# Minibinder against the Hpt domain protein of *Oleidesulfovibrio alaskensis*

The binder covers a mostly helical face of the target, where a greasy strip runs between positively and negatively charged residues. The target is an Hpt domain, a family that relays phosphate groups in bacterial signalling. The binder is an 80-residue minibinder of three helices. Nothing here was measured in the lab: structures and effects on binding are all computed predictions.

Target sequence: MSCIDYPRLRNKFGNEDTVRKILTIFMSDFDERLLRMSTMYSRDSRTELYRSAHALKGVAGTIYATGLQHCAASLEQAAMTQGAAESLLQKAWENLETEARCLRHEVSLFLS

Starting binder sequence: SEREDVLELAAPLIVLSEIVARKAEGRSARIVRQAEALTERARRVEAAVYGGEDPERARRRLTGIQEELLELIDELQALQ

The two are predicted to dock like this:
């Protein structure tokens, strides 16, 4: 099962070459964004984390990265809920990390 | 709907042009300015559609923005 709805993405932007350019810059931004979010998570900066998760949810939606979008939404909810168990936040973060690894692998194969 | 299809095109152009500006920061002031202008232009098309602009006209405007954005992406990648 793919991480990105490539048919929808191709249909929206018209051709494979355009999709490749878009995914290249998206992945570079995503790697930087994930690094910043990792710092927010490790410092327990929940307000910054939920705001970044909200932004990531929007970015993932624009390229039809549905799994990433779902993980970002779950993380946003977990970080935004006052008194949420640390285990809930940790699970949401681990799911995001797992999805990120899969997405990075899949997109690197697509771009190769 | 035709309106929703157009709005769905506008959103990624706004997001991607913002990414281009961020990636160009400190490397090319020209690319930053041009990407920020594309963001603004895409937002104006989005507002115009909510205000009743003909979806076909709005689509033509967004297609032009996309073409310019792709050129900026090429230029940004050439800096590396």
């Amino acid at each position: 099962m793919s991480c990105i709805d490539y048919p929808r993405l191709r249909n929206k932007f018209g051709n494979e070459d355009t999709v490749r350019k878009i995914l290249t810059i998206f992945m570079s931004d995503f790697d930087e964004r994930l690094l910043r979010m990792s710092t927010m998570y490790s410092r327990d900066s929940r307000t910054e984390l939920y705001r970044s998760a909200h932004a990531l949810k929007g970015v993932a939606g624009t390229i039809y990265a549905t799994g990433l979008q779902h993980c970002a939404a779950s993380l946003e909810q977990a970080a935004m809920t006052q008194g949420a168990a640390e285990s809930l936040l940790q699970k949401a973060w681990e799911n995001l990390e797992t999805e990120a690894r899969c997405l990075r692998h899949e997109v690197s194969l697509f771009l190769s | 709907s035709e309106r929703e299809d157009v709005l769905e095109l506008a959103a990624p152009l706004i997001v991607l042009s913002e990414i281009v500006a961020r990636k160009a920061e400190g490397r090319s002031a020209r690319i930053v300015r041009q990407a920020e202008a594309l963001t603004e232009r895409a937002r104006r098309v989005e507002a115009a559609v909510y205000g009743g602009e003909d979806p076909e006209r709005a689509r033509r405007r967004l297609t032009g923005i996309q073409e310019e954005l792709l050129e900026l992406i090429d230029e940004l990648q050439a800096l590396q």

In the starting model, binder helices 1 and 3 make the contacts. On helix 1, P12, V15 and L16 lie against target F13, I22, V59 and T62, while E8 pairs with target K12. Further along, I19, R22 and K23 meet target I25, S28, D29 and E32. On helix 3, Q66 touches target F13, L70 touches T18, and D74 pairs with K21. Each round below changes the parent sequence, meaning the best design so far.

Round 1. The replacements are V to F at position 15 (helix 1) and L to H at position 70 (helix 3). Together they are expected to hurt badly, so the parent sequence stays. V15 rests on target V59 and T62; F15 keeps both and adds G58. L70 sits against target T18, whereas H70 leaves it for K21, with a hydrogen bond. Trading a greasy side chain for a polar one may cost something at position 70, but the pair cannot show which change does the harm.

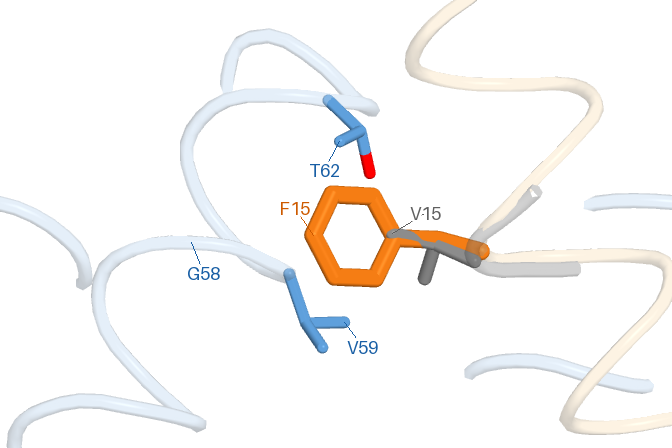
V to F at position 15, with target G58, V59 and T62; the old side chain is gray, the new one orange and the target's residues blue. Here and below, any dashes link polar atoms that lie close in one sampled model; the text follows the consensus of the predictions, so the two can differ.

Round 2. The replacement is V to E at position 20, on helix 1. It is inferior by the score, and the parent sequence is kept. V20 has no steady contact with the target, while E20 lies against target I25, and nearby L9 picks up F13. More contact does not mean a better design here; a likely reason is that a charged side chain gains little beside a greasy isoleucine.

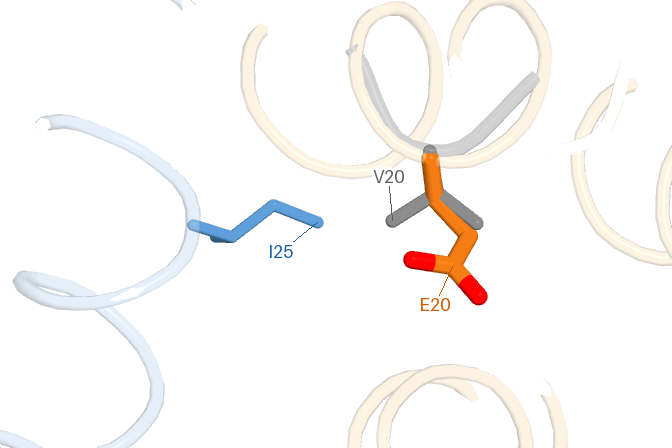
V to E at position 20, with target I25.

Round 3. The replacement is Q to K at position 66, on helix 3. It is expected neither to help nor to hurt, and the parent sequence stands. Q66 rests on target F13; K66 makes only marginal contact with F13 and K12. One polar side chain gives way to another, and the positive charge probably finds no partner beside K12, which is positive too.

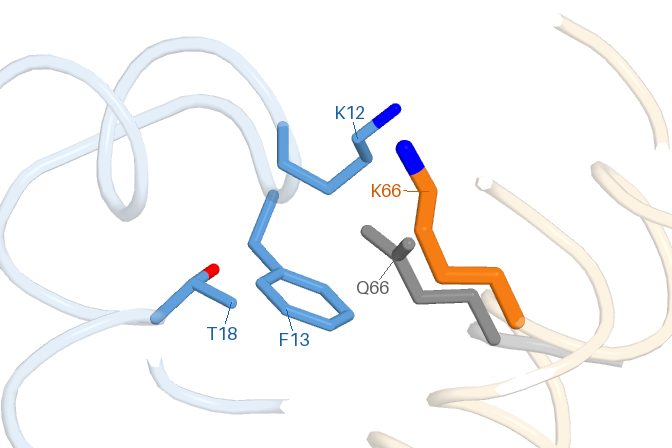
Q to K at position 66, with target K12, F13 and T18.

Round 4. The replacement is L to E at position 9, on helix 1. By the score it is level with the parent sequence, which is retained. L9 only grazes target K12. E9 sits more firmly against K12, and its backbone hydrogen-bonds to that residue. The charges are opposite, yet the model shows no salt bridge, which may be why the closer contact earns nothing.

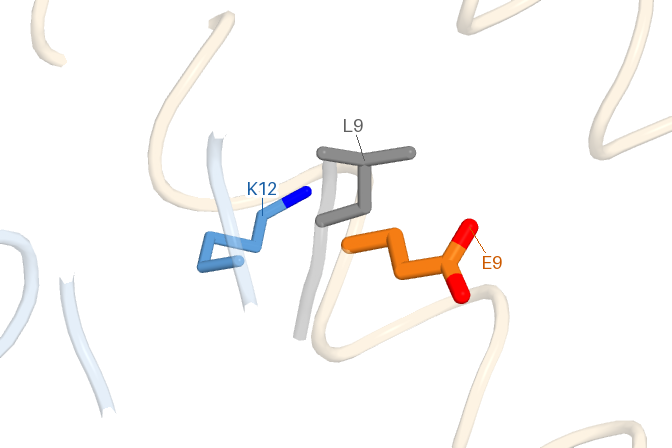
L to E at position 9, with target K12.

Round 5. The replacement is I to V at position 19, on helix 1. It is expected to hurt, and the parent sequence remains. Both side chains rest on target D29, so the listed contacts do not separate them. Valine is smaller, and the loss of greasy surface is a plausible cause.

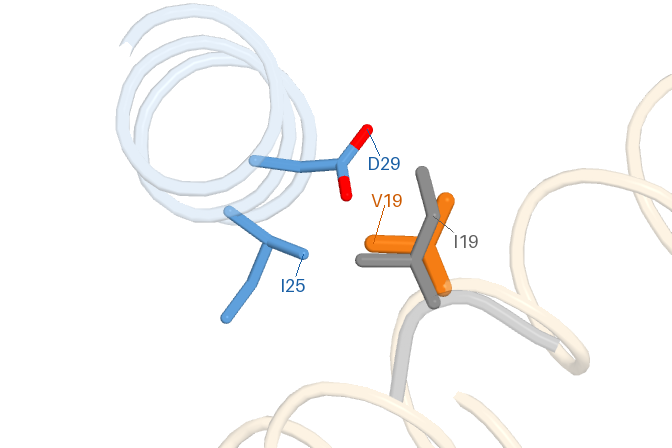
I to V at position 19, with target I25 and D29.

Round 6. The replacement is R to H at position 22, on helix 1. The score hardly moves, and the parent sequence stays in place. R22 forms a salt bridge with target D29 but also sits near two like charges, R33 and R36. H22 has only loose contact with D29, E32 and R36. Losing the attraction and easing the repulsion may roughly cancel.

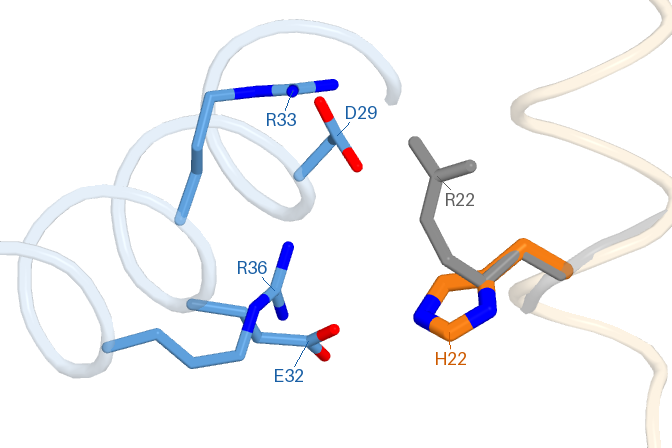
R to H at position 22, with target D29, E32, R33 and R36.

Round 7. The replacement is K to L at position 23, on helix 1. It is superior by the score and becomes part of the parent sequence. K23 lies along target I25, hydrogen-bonds to S28 and forms a salt bridge with E32. L23 gives up both polar links and keeps to I25 and S28. Perhaps a greasy side chain suits I25 well enough to outweigh them, though the contacts alone do not prove it.

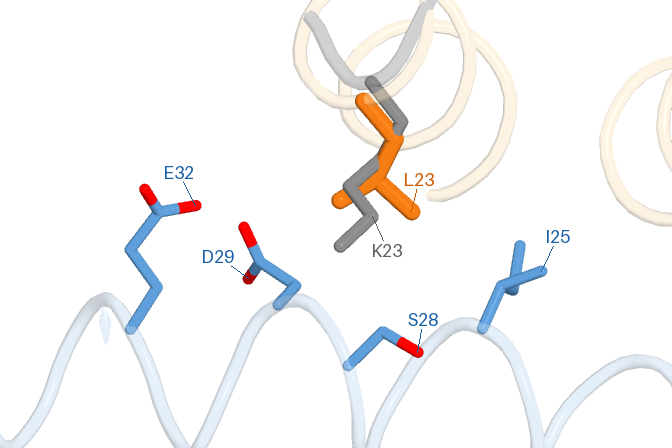
K to L at position 23, with target I25, S28, D29 and E32.

Round 8. The replacement is L to M at position 23, the position just changed. It is expected to hurt, so L23 stays in the parent sequence. L23 touches target I25 and S28; M23 holds on to I25 alone, while Q66 regains contact with F13 elsewhere. Both side chains are greasy, so the lost S28 contact is the only visible clue at this position, and a thin one.

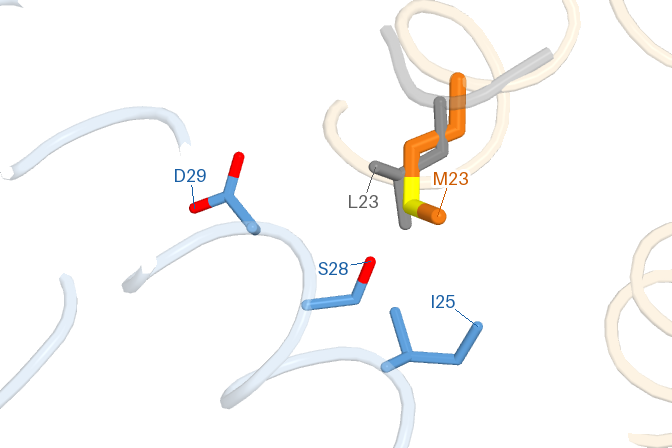
L to M at position 23, with target I25, S28 and D29.

Round 9. The replacement is L to Y at position 16, on helix 1. It is expected to help, and the parent sequence now carries Y16. L16 rests on target F13 and I22. Y16 leaves F13, keeps I22, reaches F26 and I63, and adds a hydrogen bond to T62. Tyrosine probably suits this spot because its aromatic ring is large and greasy while its hydroxyl is polar.

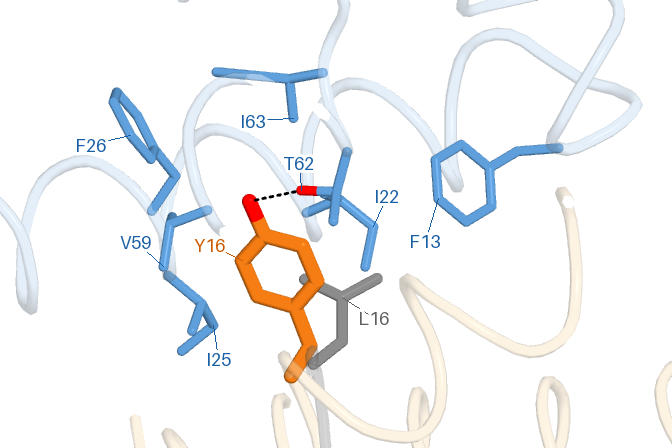
L to Y at position 16, with target F13, I22, I25, F26, V59, T62 and I63.

Round 10. The replacement is Q to E at position 77, on helix 3. It makes no real difference by the score, and the parent sequence is unchanged. Q77 brushes target T24; E77 brushes T24, I25 and S28. Contacts this loose probably carry little weight, whether or not the side chain is charged.

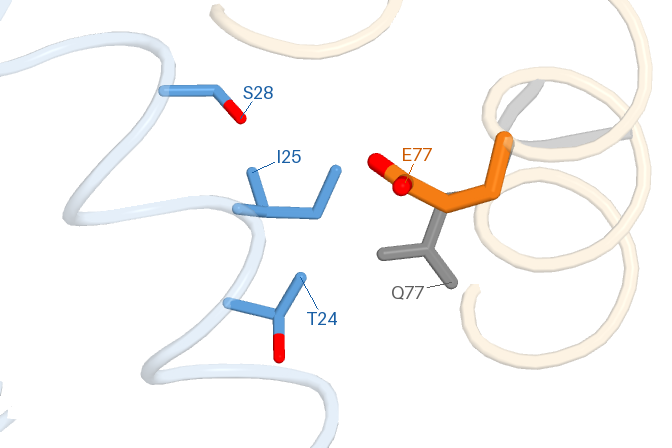
Q to E at position 77, with target T24, I25 and S28.

Round 11. The replacement is V to L at position 15, on helix 1. It is inferior by the score, and V15 is kept. V15 sits firmly against target V59 and T62, whereas L15 has only slight contact with G58 and T62. The larger side chain is just as greasy, so size, not polarity, is the likely problem.

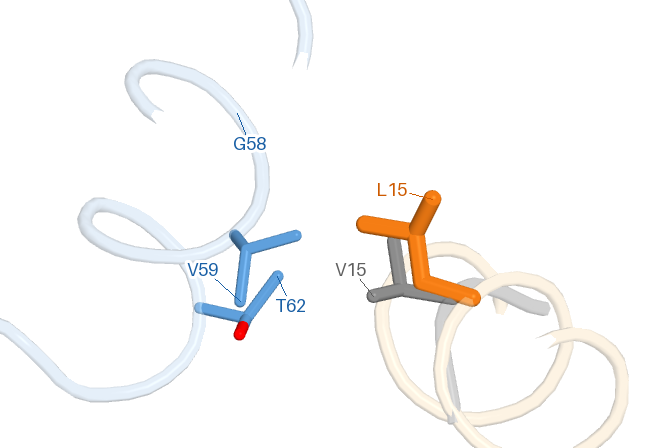
V to L at position 15, with target G58, V59 and T62.

Round 12. The replacements are A to G at position 37 (helix 2) and Q to L at position 66 (helix 3). The pair is superior by the score, and both enter the parent sequence. Position 37 has no steady target contact before or after. Q66 makes slight contact with target F13 and T18, and L66 settles firmly against both. A greasy side chain beside F13 is a reasonable explanation, but the two changes were never tested apart.

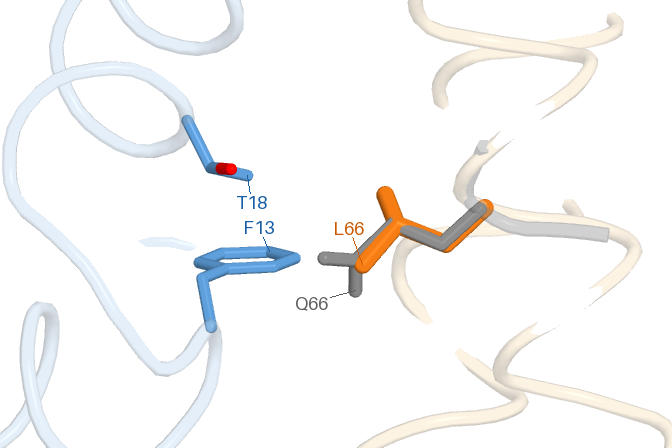
Q to L at position 66, with target F13 and T18.

Round 13. The replacements are L to K at position 23 (helix 1) and R to M at position 59 (helix 3). Together they leave the score about where it was, and neither is adopted. L23 rests on target I25. K23 adds S28 and D29, with a hydrogen bond to S28 and a salt bridge to E32. Elsewhere, Y16 gains I25 and I73 loses it. Position 59 touches nothing steadily in either form. The regained polar links may be offset by lost greasy character, but the second change clouds that reading.

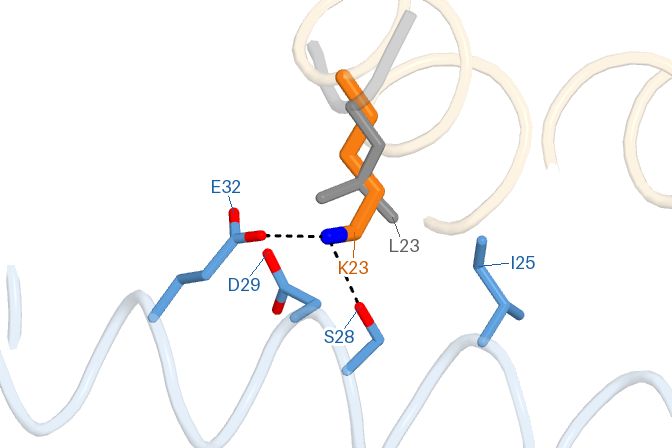
L to K at position 23, with target I25, S28, D29 and E32.

Round 14. The replacements are I to V at position 19 (helix 1) and L to N at position 66 (helix 3). The pair is expected to hurt badly, and the parent sequence holds. I19 and V19 both touch target I25 and D29. L66 lies against F13 and T18, while N66 has no steady contact at all. Losing a greasy contact beside F13 probably matters, but the shares of the two changes cannot be separated.

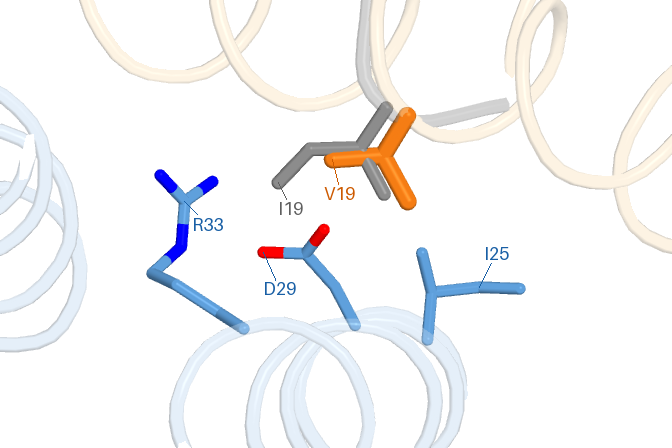
I to V at position 19, with target I25, D29 and R33.

Round 15. The replacement is L to F at position 70, on helix 3. It is far inferior by the score, and L70 is retained. L70 rests on target T18 and K21. F70 keeps both and adds I22, while neighbouring L66 loses T18. The contact list does not account for so large a drop; the bulk of the aromatic ring is a possible cause.

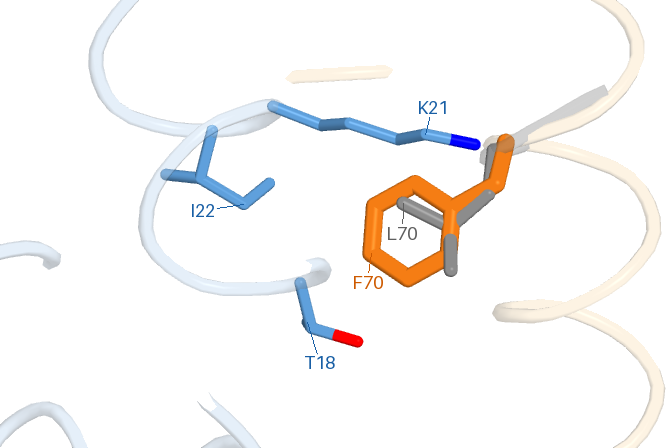
L to F at position 70, with target T18, K21 and I22.

Round 16. The replacement is G to E at position 64, on helix 3. It is expected to change next to nothing, and the parent sequence keeps G64. Neither residue has a steady contact with the target, so a neutral result is unsurprising.

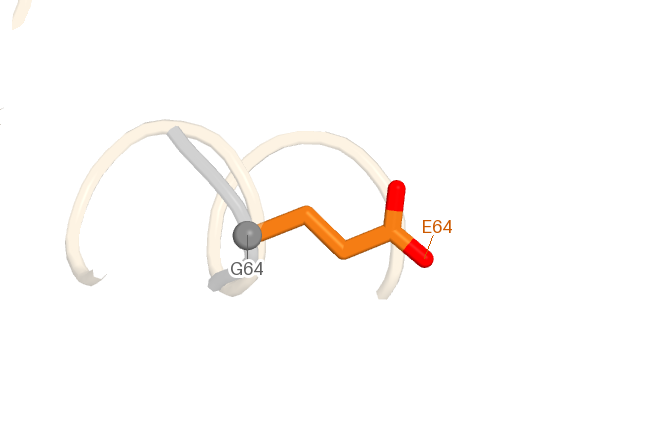
G to E at position 64, with no target residue close enough to be drawn.

Round 17. The replacement is V to Q at position 15, on helix 1. It is expected to hurt, and V15 stays. V15 lies against target V59 and T62; Q15 only skims G58, V59 and T62, and Y16 loses its hydrogen bond to T62. A polar side chain is probably a poor match for V59.

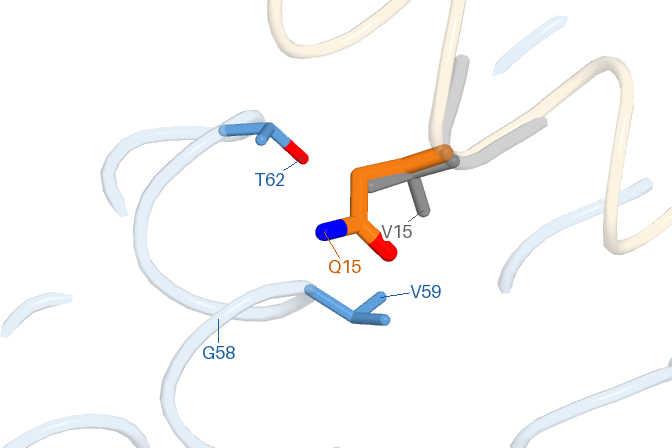
V to Q at position 15, with target G58, V59 and T62.

Round 18. The replacement is Q to M at position 77, on helix 3. By the score it is a tie, and the parent sequence keeps Q77. Q77 grazes target T24, and M77 sits against it more firmly. Y16 and V20 gain I25, D74 touches K21 more closely, and R22 moves away from the like charge of R33. These apparent gains bring no predicted benefit, and the contacts do not say why.

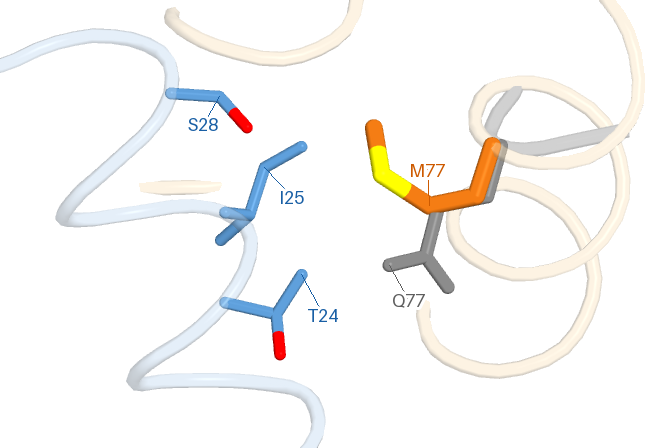
Q to M at position 77, with target T24, I25 and S28.

The best design overall is the parent sequence left by round 12. It differs from the start by Y16, L23, G37 and L66, and is far superior to it by the score.

Final binder sequence: SEREDVLELAAPLIVYSEIVARLAEGRSARIVRQAEGLTERARRVEAAVYGGEDPERARRRLTGILEELLELIDELQALQ

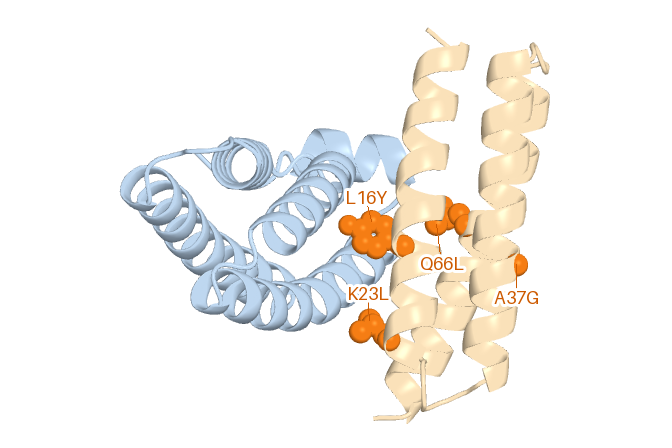
The whole final complex, with the target pale blue, the binder pale orange and the side chains that differ from the start shown as orange spheres.

What this target wants, as far as the predictions favor anything, is a greasy seam with charged residues at its edges. At position 15, valine is favored beside target V59 and T62: leucine and glutamine are each expected to hurt, and phenylalanine was tried only in a poor pair. At position 16, tyrosine is favored over leucine, joining I22, F26 and I63 to a polar link with T62. Position 19 favors isoleucine over the smaller valine.

Position 23 is less settled. Leucine is superior to lysine in the early test and to methionine later, yet lysine returns without penalty alongside a change at position 59. On helix 3, leucine at 66 looks well suited to F13 and T18, though its gain came together with G37. Leucine at 70 is best left alone, since phenylalanine there is expected to hurt badly.

Around this seam, E8, R22 and D74 form modelled salt bridges with target R8, D29, E32 and K21. E8 and D74 were never varied, and R22 tolerates histidine, so their importance is unproven. The predictions favor avoiding polar side chains at position 15, added charge at position 20 and extra bulk at position 70. They also warn against counting contacts as progress: several replacements touch more of the target and gain nothing.